The starting design is a 124-residue nanobody that sits against helices and loops of FlgB, a flagellar basal body rod protein from Burkholderiaceae. Nothing here has been measured: all structures and all effects on binding are computed predictions.

Target sequence: MSIDLVSAIVSKALDGLFVRQTVTADNIANANSDGFTPARISFEDALRAAASPRHGDEPTRVSERVAGVTPTLDLAAMNRSEGVQLDQEIATASETSARYAMLTGMLDRTLQLQTLAIKGV

Starting nanobody sequence: QVQLVESGGGLVQPGGSLRLSCVASGFTFSSPPGLSMGWFRQAPGKEREGLSLISMDPSGATSYSDSVKGRFTISRDNAKNTVYLQMNSLKPEDTAVYYCVAYIVTRGSSGKYWGQGTQVTVSS

Predicted structure:
């Protein structure tokens, strides 16, 4: 997997996590609003599918497929919701923050290692 | 301030069609993170039901609930900050108040905004 593709995948995951954190914060802020339907977003399965190897894949096609992934609201999940479950929203916010921090740290560490390898040649 | 104004509701016979419009003001469609608009409805004595959503990014991704898939079509006109819901093959069970909704995600803030609603009545 090329460095450019890894960076593209991680960038899209960070975008999705940012949107999820924002939506989750809005759900928490509206926990006591009558008739509020908590928002749910989805991106991981689409990103995984876009990044998965396929027969005859060319590098530019995989990168284009990944670049096309955007977070979407999950209407079916929103329709199944019974209002805001505050403990679940707080847990989602905590998990999202931890995943965001982990991915940014992994990307930074990867870039540092690549810089050292380039300089060593 | 963000405001959403619905129009296009009314009385229609079963099998008929209506086109709802939702004009947004107080923001323009912009780059990520994701902005979506869409439609919900609430019939008397029932829970609010999400019908359709459209992403405002260039992909224009849409989604529909099973109850309206194939009969309702969501679309947008970015130049007019307007989202439409084309409702075909209307049934008496489609009678409800229809709400436009916007999910806005911006720097350091987010918000969910509802219109006042427009009544749709399907009866003979």
């Amino acid at each position: 997997m090329s460095i450019d593709l890894v960076s593209a995948i991680v960038s899209k995951a960070l975008d999705g996590l940012f949107v999820r954190q924002t939506v989750t914060a809005d759900n928490i802020a509206n926990a006591n609003s009558d008739g509020f339907t908590p928002a749910r977003i989805s991106f991981e399965d689409a990103l995984r599918a876009a990044a998965s190897p396929r027969h005859g894949d060319e590098p530019t096609r995989v990168s284009e497929r990944v670049a096309g992934v955007t977070p979407t609201l999950d209407l079916a999940a929103m329709n199944r919701s019974e209002g805001v479950q505050l403990d679940q929203e707080i847990a989602t916010a905590s998990e999202t923050s931890a995943r965001y921090a982990m991915l940014t740290g992994m990307l930074d560490r990867t870039l540092q290692l690549q810089t050292l390898a380039i300089k060593g040649v | 301030q963000v405001q959403l104004v619905e129009s296009g509701g009314g009385l229609v016979q079963p099998g008929g069609s209506l086109r709802l419009s939702c004009v947004a003001s107080g923001f323009t469609f912009s780059s990520p993170p994701g902005l979506s608009m869409g439609w919900f409805r609430q019939a008397p004595g029932k829970e609010r039901e999400g019908l359709s959503l459209i992403s405002m990014d260039p992909s224009g991704a849409t989604s529909y609930s099973d109850s309206v898939k194939g009969r309702f079509t969501i679309s947008r006109d970015n130049a007019k900050n307007t989202v439409y819901l084309q409702m075909n093959s209307l049934k008496p069970e489609d009678t409800a108040v229809y709400y436009c909704v916007a999910y806005i995600v911006t720097r350091g803030s987010s918000g969910k905004y509802w219109g006042q609603g427009t009544q749709v009545t399907v009866s003979s």

Residues are numbered sequentially along each chain, not by an antibody scheme. In the binder, Ser36 of CDR1 rests on target Leu73. In CDR2, Leu53 lies against target Leu73 and Leu75, and Asp57 hydrogen-bonds to target Thr70. In CDR3, Tyr103 meets target Ala39, Leu73 and Met78, Val105 touches target Thr22, and Lys112 hydrogen-bonds to the backbone of target Thr37. Framework Gly50 adds a backbone hydrogen bond to target Asn79.

The first mutant combines G111N and K112Q in CDR3. Gly111 has no steady partner, while Lys112 bonds to the backbone of target Thr37. Owing to these mutations, the complex is predicted to strengthen greatly, and both are carried forward. Gln112 keeps the hydrogen bond and also packs against target Phe36, and binder Ser110 gains contacts with target Val23 and Asp26. Asn111 makes no lasting contact. The added packing is a plausible cause, although the effects of the two mutations cannot be separated.

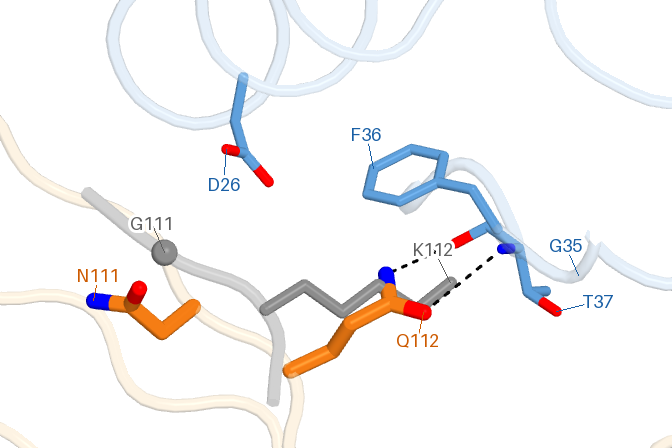
G111N and K112Q near target Asp26, Phe36 and Thr37, with old side chains in gray, new ones in orange and target residues in blue. The close-ups each come from a single predicted structure, whose polar contacts are dashed; the text goes by what most predictions agree on, which may be fewer bonds.

L53I and D57T alter CDR2, where Leu53 touches target Leu73 and Leu75 and Asp57 bonds to target Thr70. In terms of predicted binding, the pair makes the binder inferior to the best design so far, and it is set aside. Ile53 reaches the same two leucines, while Thr57 touches Thr70 without a hydrogen bond. From this mutant alone, either the altered branching or the missing bond could be responsible.

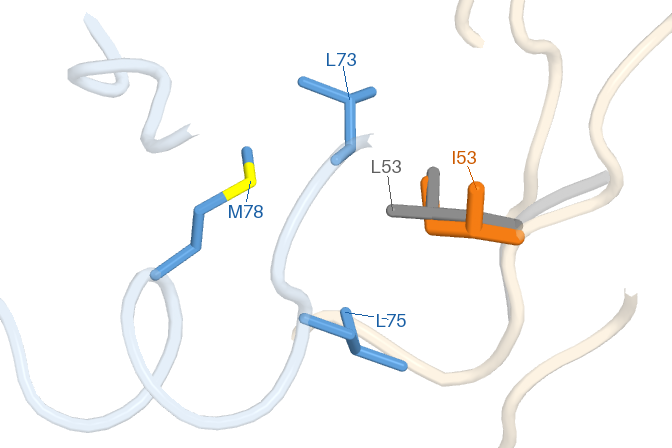
L53I beside target Leu73, Leu75 and Met78.

Q112L replaces the glutamine that lies against target Phe36 and bonds to the backbone of target Thr37. This mutant's modelled grip on the target is looser than before, so Gln112 stays. Leu112 touches Thr37 but keeps neither original interaction. Binder Arg48 loses its hydrogen bond to the backbone of target Gly35, and binder Leu35 and Phe40 part from target Leu73 and Thr37, respectively. New hydrogen bonds from binder Ser110 to target Asp26 apparently fail to offset the poorer fit along the Phe36 loop.

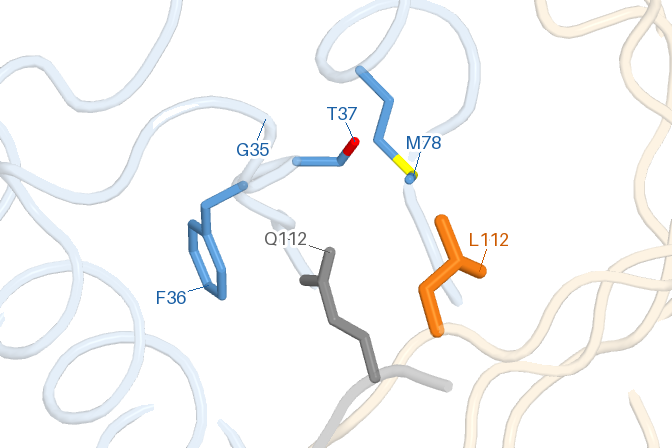
Q112L with target Gly35, Phe36, Thr37 and Met78.

Q112F puts an aromatic ring in place of the same glutamine, next to target Phe36 and Thr37. According to the prediction, it makes the binder worse at holding the target, and it is not kept. Phe112 lies instead on target Ala39, Leu73 and Met78, the patch occupied by binder Tyr103, which gains a contact with target Val23. The same Leu35, Phe40 and Arg48 contacts disappear. Extra hydrophobic contact seems a poor exchange for leaving the Phe36 loop.

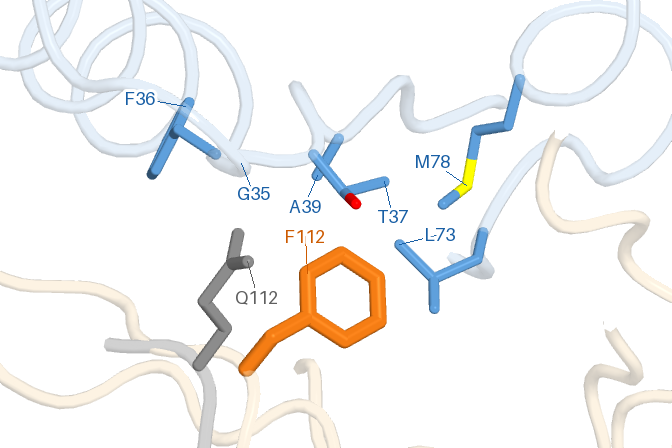
Q112F among target Phe36, Thr37, Ala39, Leu73 and Met78.

S109H enlarges a CDR3 serine that only grazes target Thr22. With this mutation, the complex is expected to hold together about as before, and Ser109 is retained. The histidine also just brushes Thr22, while binder Ser110 loses its contact with that residue. Position 109 probably lies too near the rim to contribute much.

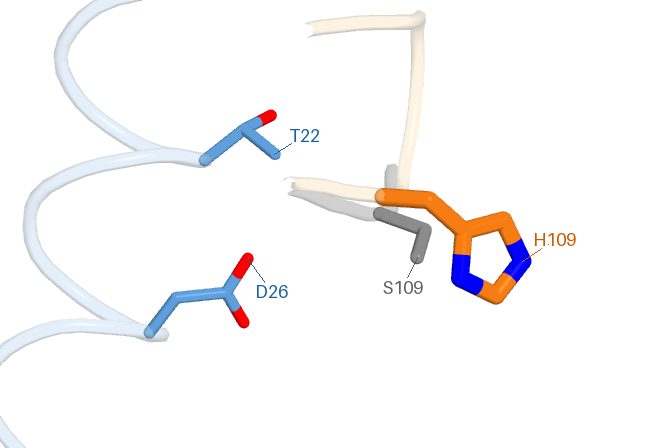
S109H near target Thr22 and Asp26.

D57T, now alone, replaces the aspartate that touches and hydrogen-bonds to target Thr70. In predicted binding, this mutant is on par with the best design so far, which stays unchanged. Thr57 scarcely reaches Thr70, and binder Tyr103 gains a hydrogen bond to the backbone of target Thr37. The Asp57 bond thus appears dispensable, which suggests that the earlier loss came from L53I, alone or in combination with D57T.

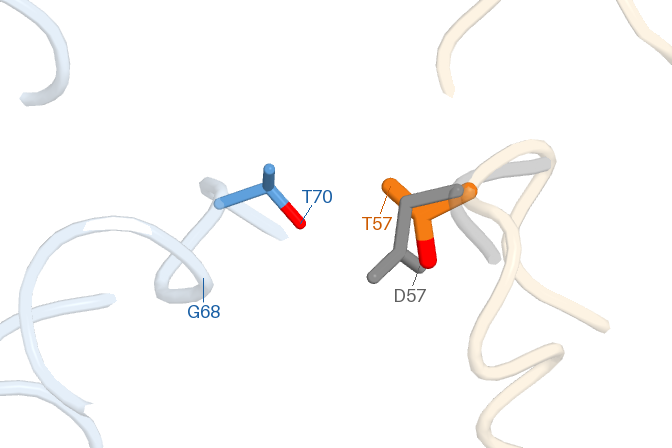
D57T beside target Gly68 and Thr70.

D57E and Y103W enlarge two side chains: Asp57, bonded to target Thr70, and Tyr103, seated on target Ala39, Leu73 and Met78. The mutant's computed grip is no tighter or looser than before, and neither mutation is adopted. Glu57 touches Thr70 without bonding to it. Trp103 keeps the tyrosine's partners and adds target Thr37, to which binder Arg48 now hydrogen-bonds, but binder Leu35 and Ser110 lose contact with target Leu73 and Thr22, respectively. The patch seems to have room for a larger ring, with gains and losses perhaps cancelling.

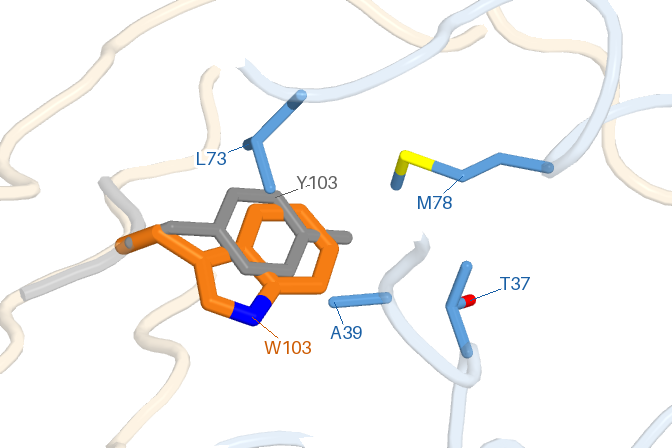
Y103W with target Thr37, Ala39, Leu73 and Met78.

T106H changes a CDR3 threonine in marginal contact with target Thr22. The prediction leaves the binder no better or worse at holding the target, and Thr106 stays. His106 finds no steady partner, consistent with a position that adds little to the interface.

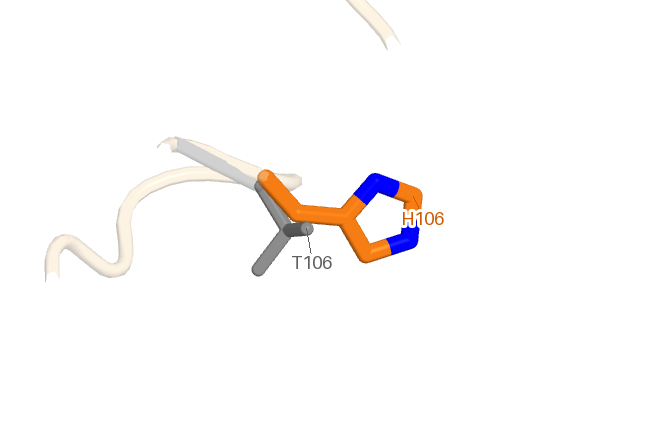
T106H, with no target residue close enough to be drawn.

G34F in CDR1 is paired with S110A in CDR3. Gly34 has no stable contact, whereas Ser110 lies against target Thr22, Val23 and Asp26. Owing to the pair, the modelled complex strengthens, and this mutant becomes the best design so far. Phe34 packs against target Val19, Ile41, Pro71, Thr72 and Leu73, while binder Leu35 gives up its contact with Leu73. Ala110 keeps the serine's partners. A likely explanation is that the ring buries a largely hydrophobic surface that glycine cannot cover, though this mutant does not isolate that effect.

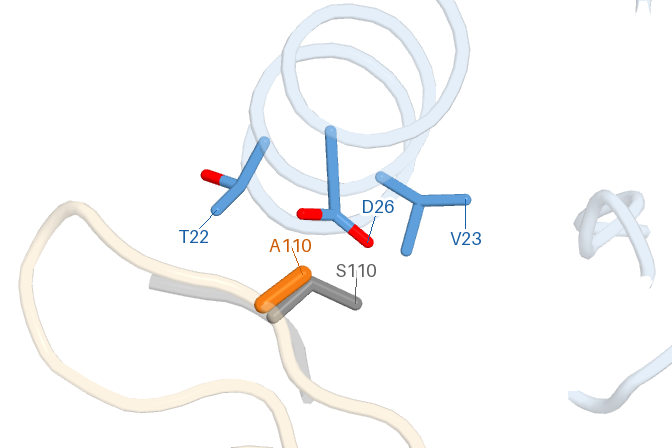
S110A against target Thr22, Val23 and Asp26.

A110S and N111S place two serines in CDR3, where Ala110 rests on target Thr22, Val23 and Asp26 and Asn111 only skims Asp26. In terms of binding the target, the mutant is predicted to be level with the best design so far, so Ala110 and Asn111 remain. Both serines reproduce the previous contacts. Either small residue seems to suit position 110, which points indirectly to Phe34 as the source of the preceding gain.

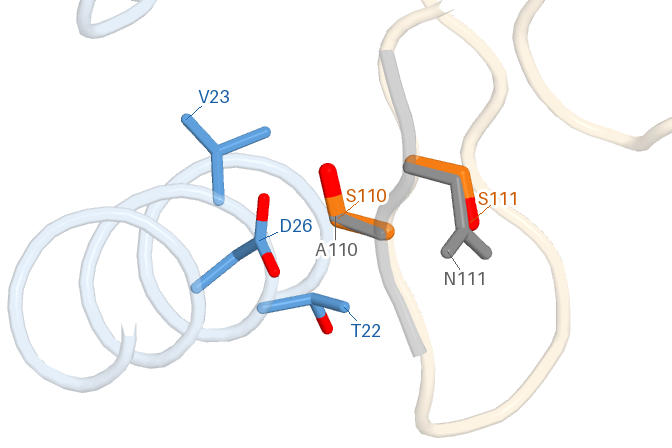
A110S and N111S near target Thr22, Val23 and Asp26.

S55N lengthens a CDR2 serine that lightly touches target Pro71 and Thr72. The mutant's predicted grip is tighter than before, and the mutation is carried forward. Asn55 hydrogen-bonds to target Thr70 and to the backbone of Pro71, while binder Asp57 loses its own bond to Thr70. The amide presumably reaches polar groups on this loop that the shorter serine cannot engage.

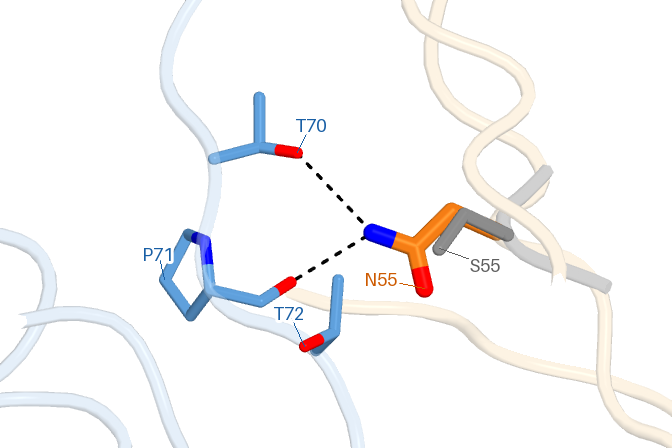
S55N beside target Thr70, Pro71 and Thr72.

F34N and S59N introduce two asparagines. Phe34 covers target Val19, Ile41, Pro71, Thr72 and Leu73, and Ser59 of CDR2 hydrogen-bonds to target Thr70. According to the prediction, the pair makes the binder worse at holding the target, and it is dropped. Asn34 only brushes Val19 and Pro71, Asn59 hardly reaches target Gly68, and binder Pro33 comes away from target Phe18. Both the lost nonpolar packing and the lost hydrogen bond may contribute.

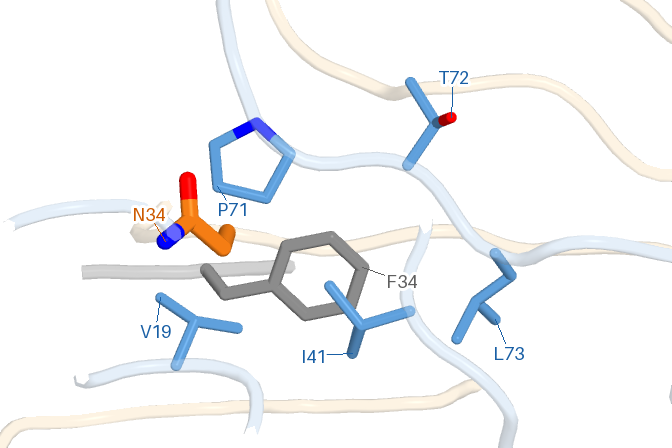
F34N with target Val19, Ile41, Pro71, Thr72 and Leu73.

P33L and F34G change adjacent CDR1 residues: Pro33, which rests on target Phe18, and Phe34, which spans the patch around target Val19, Ile41 and Leu73. Owing to these mutations, the complex is predicted to weaken greatly, and neither is kept. Leu33 and Gly34 make no steady contact with the target, although binder Asp57 regains its bond to target Thr70. The size of the loss suggests that this stretch of CDR1 is a major anchor, but each residue's share is unresolved.

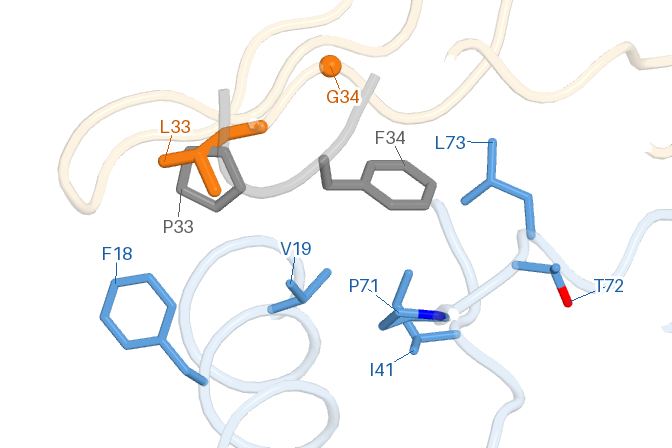
P33L and F34G near target Phe18, Val19, Ile41, Pro71 and Leu73.

N55D substitutes a carboxylate for the amide that bonds to target Thr70 and the backbone of target Pro71. In computed binding, the mutant is inferior to the best design so far, and Asn55 stays. Asp55 makes neither bond and merely grazes target Thr72. Binder Asp57 trades its packing on Thr70 for a hydrogen bond, and binder Pro33 and Phe34 lose target Phe18 and Val19, respectively. Aspartate matches asparagine in size but cannot donate a hydrogen bond to a backbone carbonyl, which probably explains the difference.

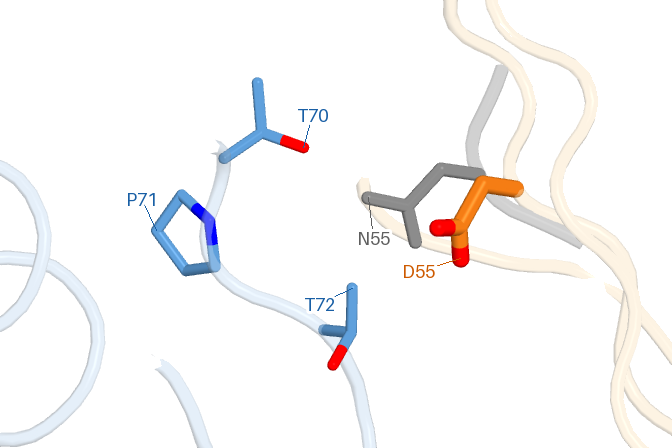
N55D beside target Thr70, Pro71 and Thr72.

Y103V and Q112I bring branched aliphatic residues into CDR3. Tyr103 contacts target Ala39, Leu73 and Met78, and Gln112 engages target Phe36 and the backbone of target Thr37. The mutant's expected grip is about as tight as before, and the best design so far stands. Val103 keeps only Leu73, and Ile112 keeps Phe36 without the hydrogen bond. Binder Phe40 leaves Thr37, while binder Asp57 bonds to target Thr70 again. The contacts do not fully explain why so much loss is tolerated. Still, isoleucine preserves the Phe36 contact that lysine, leucine and phenylalanine lack, so that contact may matter more than the bond.

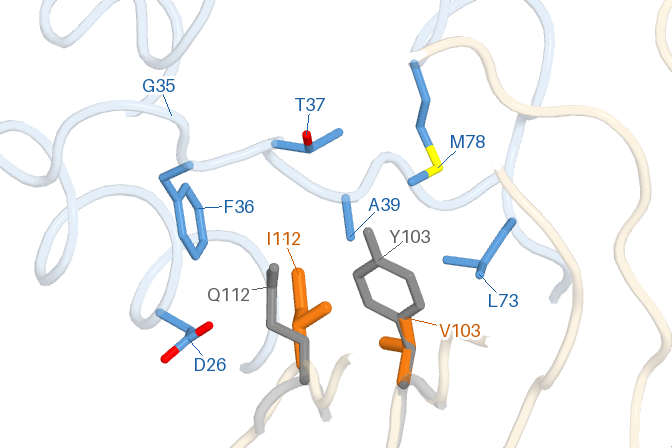
Y103V and Q112I among target Phe36, Thr37, Ala39, Leu73 and Met78.

S59R and Y103N replace the serine bonded to target Thr70 and the tyrosine on target Ala39, Leu73 and Met78. The pair is predicted to make the binder worse at holding the target and is not retained. Arg59 instead touches target Gly68 and bonds to its backbone, Asn103 contacts only Leu73, and binder Phe40 loses target Thr37. Because valine at 103 has similarly reduced contacts, the cause may be a polar amide on a hydrophobic patch, the lost Thr70 bond, or both.

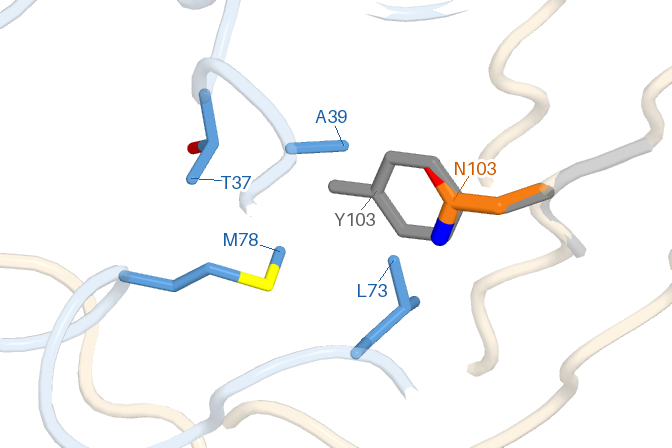
Y103N with target Thr37, Ala39, Leu73 and Met78.

The best design overall carries G34F, S55N, S110A, G111N and K112Q. It is predicted to bind far better than the starting design, and its interface is modelled with confidence.

Final nanobody sequence: QVQLVESGGGLVQPGGSLRLSCVASGFTFSSPPFLSMGWFRQAPGKEREGLSLINMDPSGATSYSDSVKGRFTISRDNAKNTVYLQMNSLKPEDTAVYYCVAYIVTRGSANQYWGQGTQVTVSS

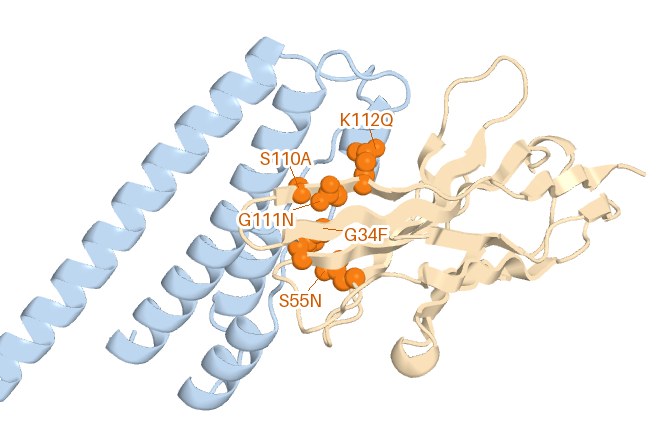
The whole final complex, with the target in pale blue, the binder in pale orange and the side chains that differ from the start as orange spheres.

Against this target, the predictions favor a binder that covers the hydrophobic surface around target Leu73 and engages the neighboring loops. In CDR1, they favor a large nonpolar ring, Phe34, across target Val19, Ile41, Pro71 and Leu73, with Pro33 on target Phe18. In CDR2, they favor a neutral hydrogen-bond donor, Asn55, facing target Thr70 and Pro71, and probably Leu53 on target Leu73 and Leu75. In CDR3, they favor a residue at 112 that reaches target Phe36, with glutamine the best supported, a small residue at 110, and an aromatic or aliphatic one at 103. Binder positions 57, 106 and 109 appear tolerant of the substitutions examined.

The predictions disfavor aspartate or the shorter serine at 55, and leucine or phenylalanine at 112. On the less direct evidence of paired mutations, they also argue against glycine or asparagine at 34, leucine at 33, isoleucine at 53, lysine at 112, asparagine at 103, and replacements of Ser59 that give up its hydrogen bond to target Thr70.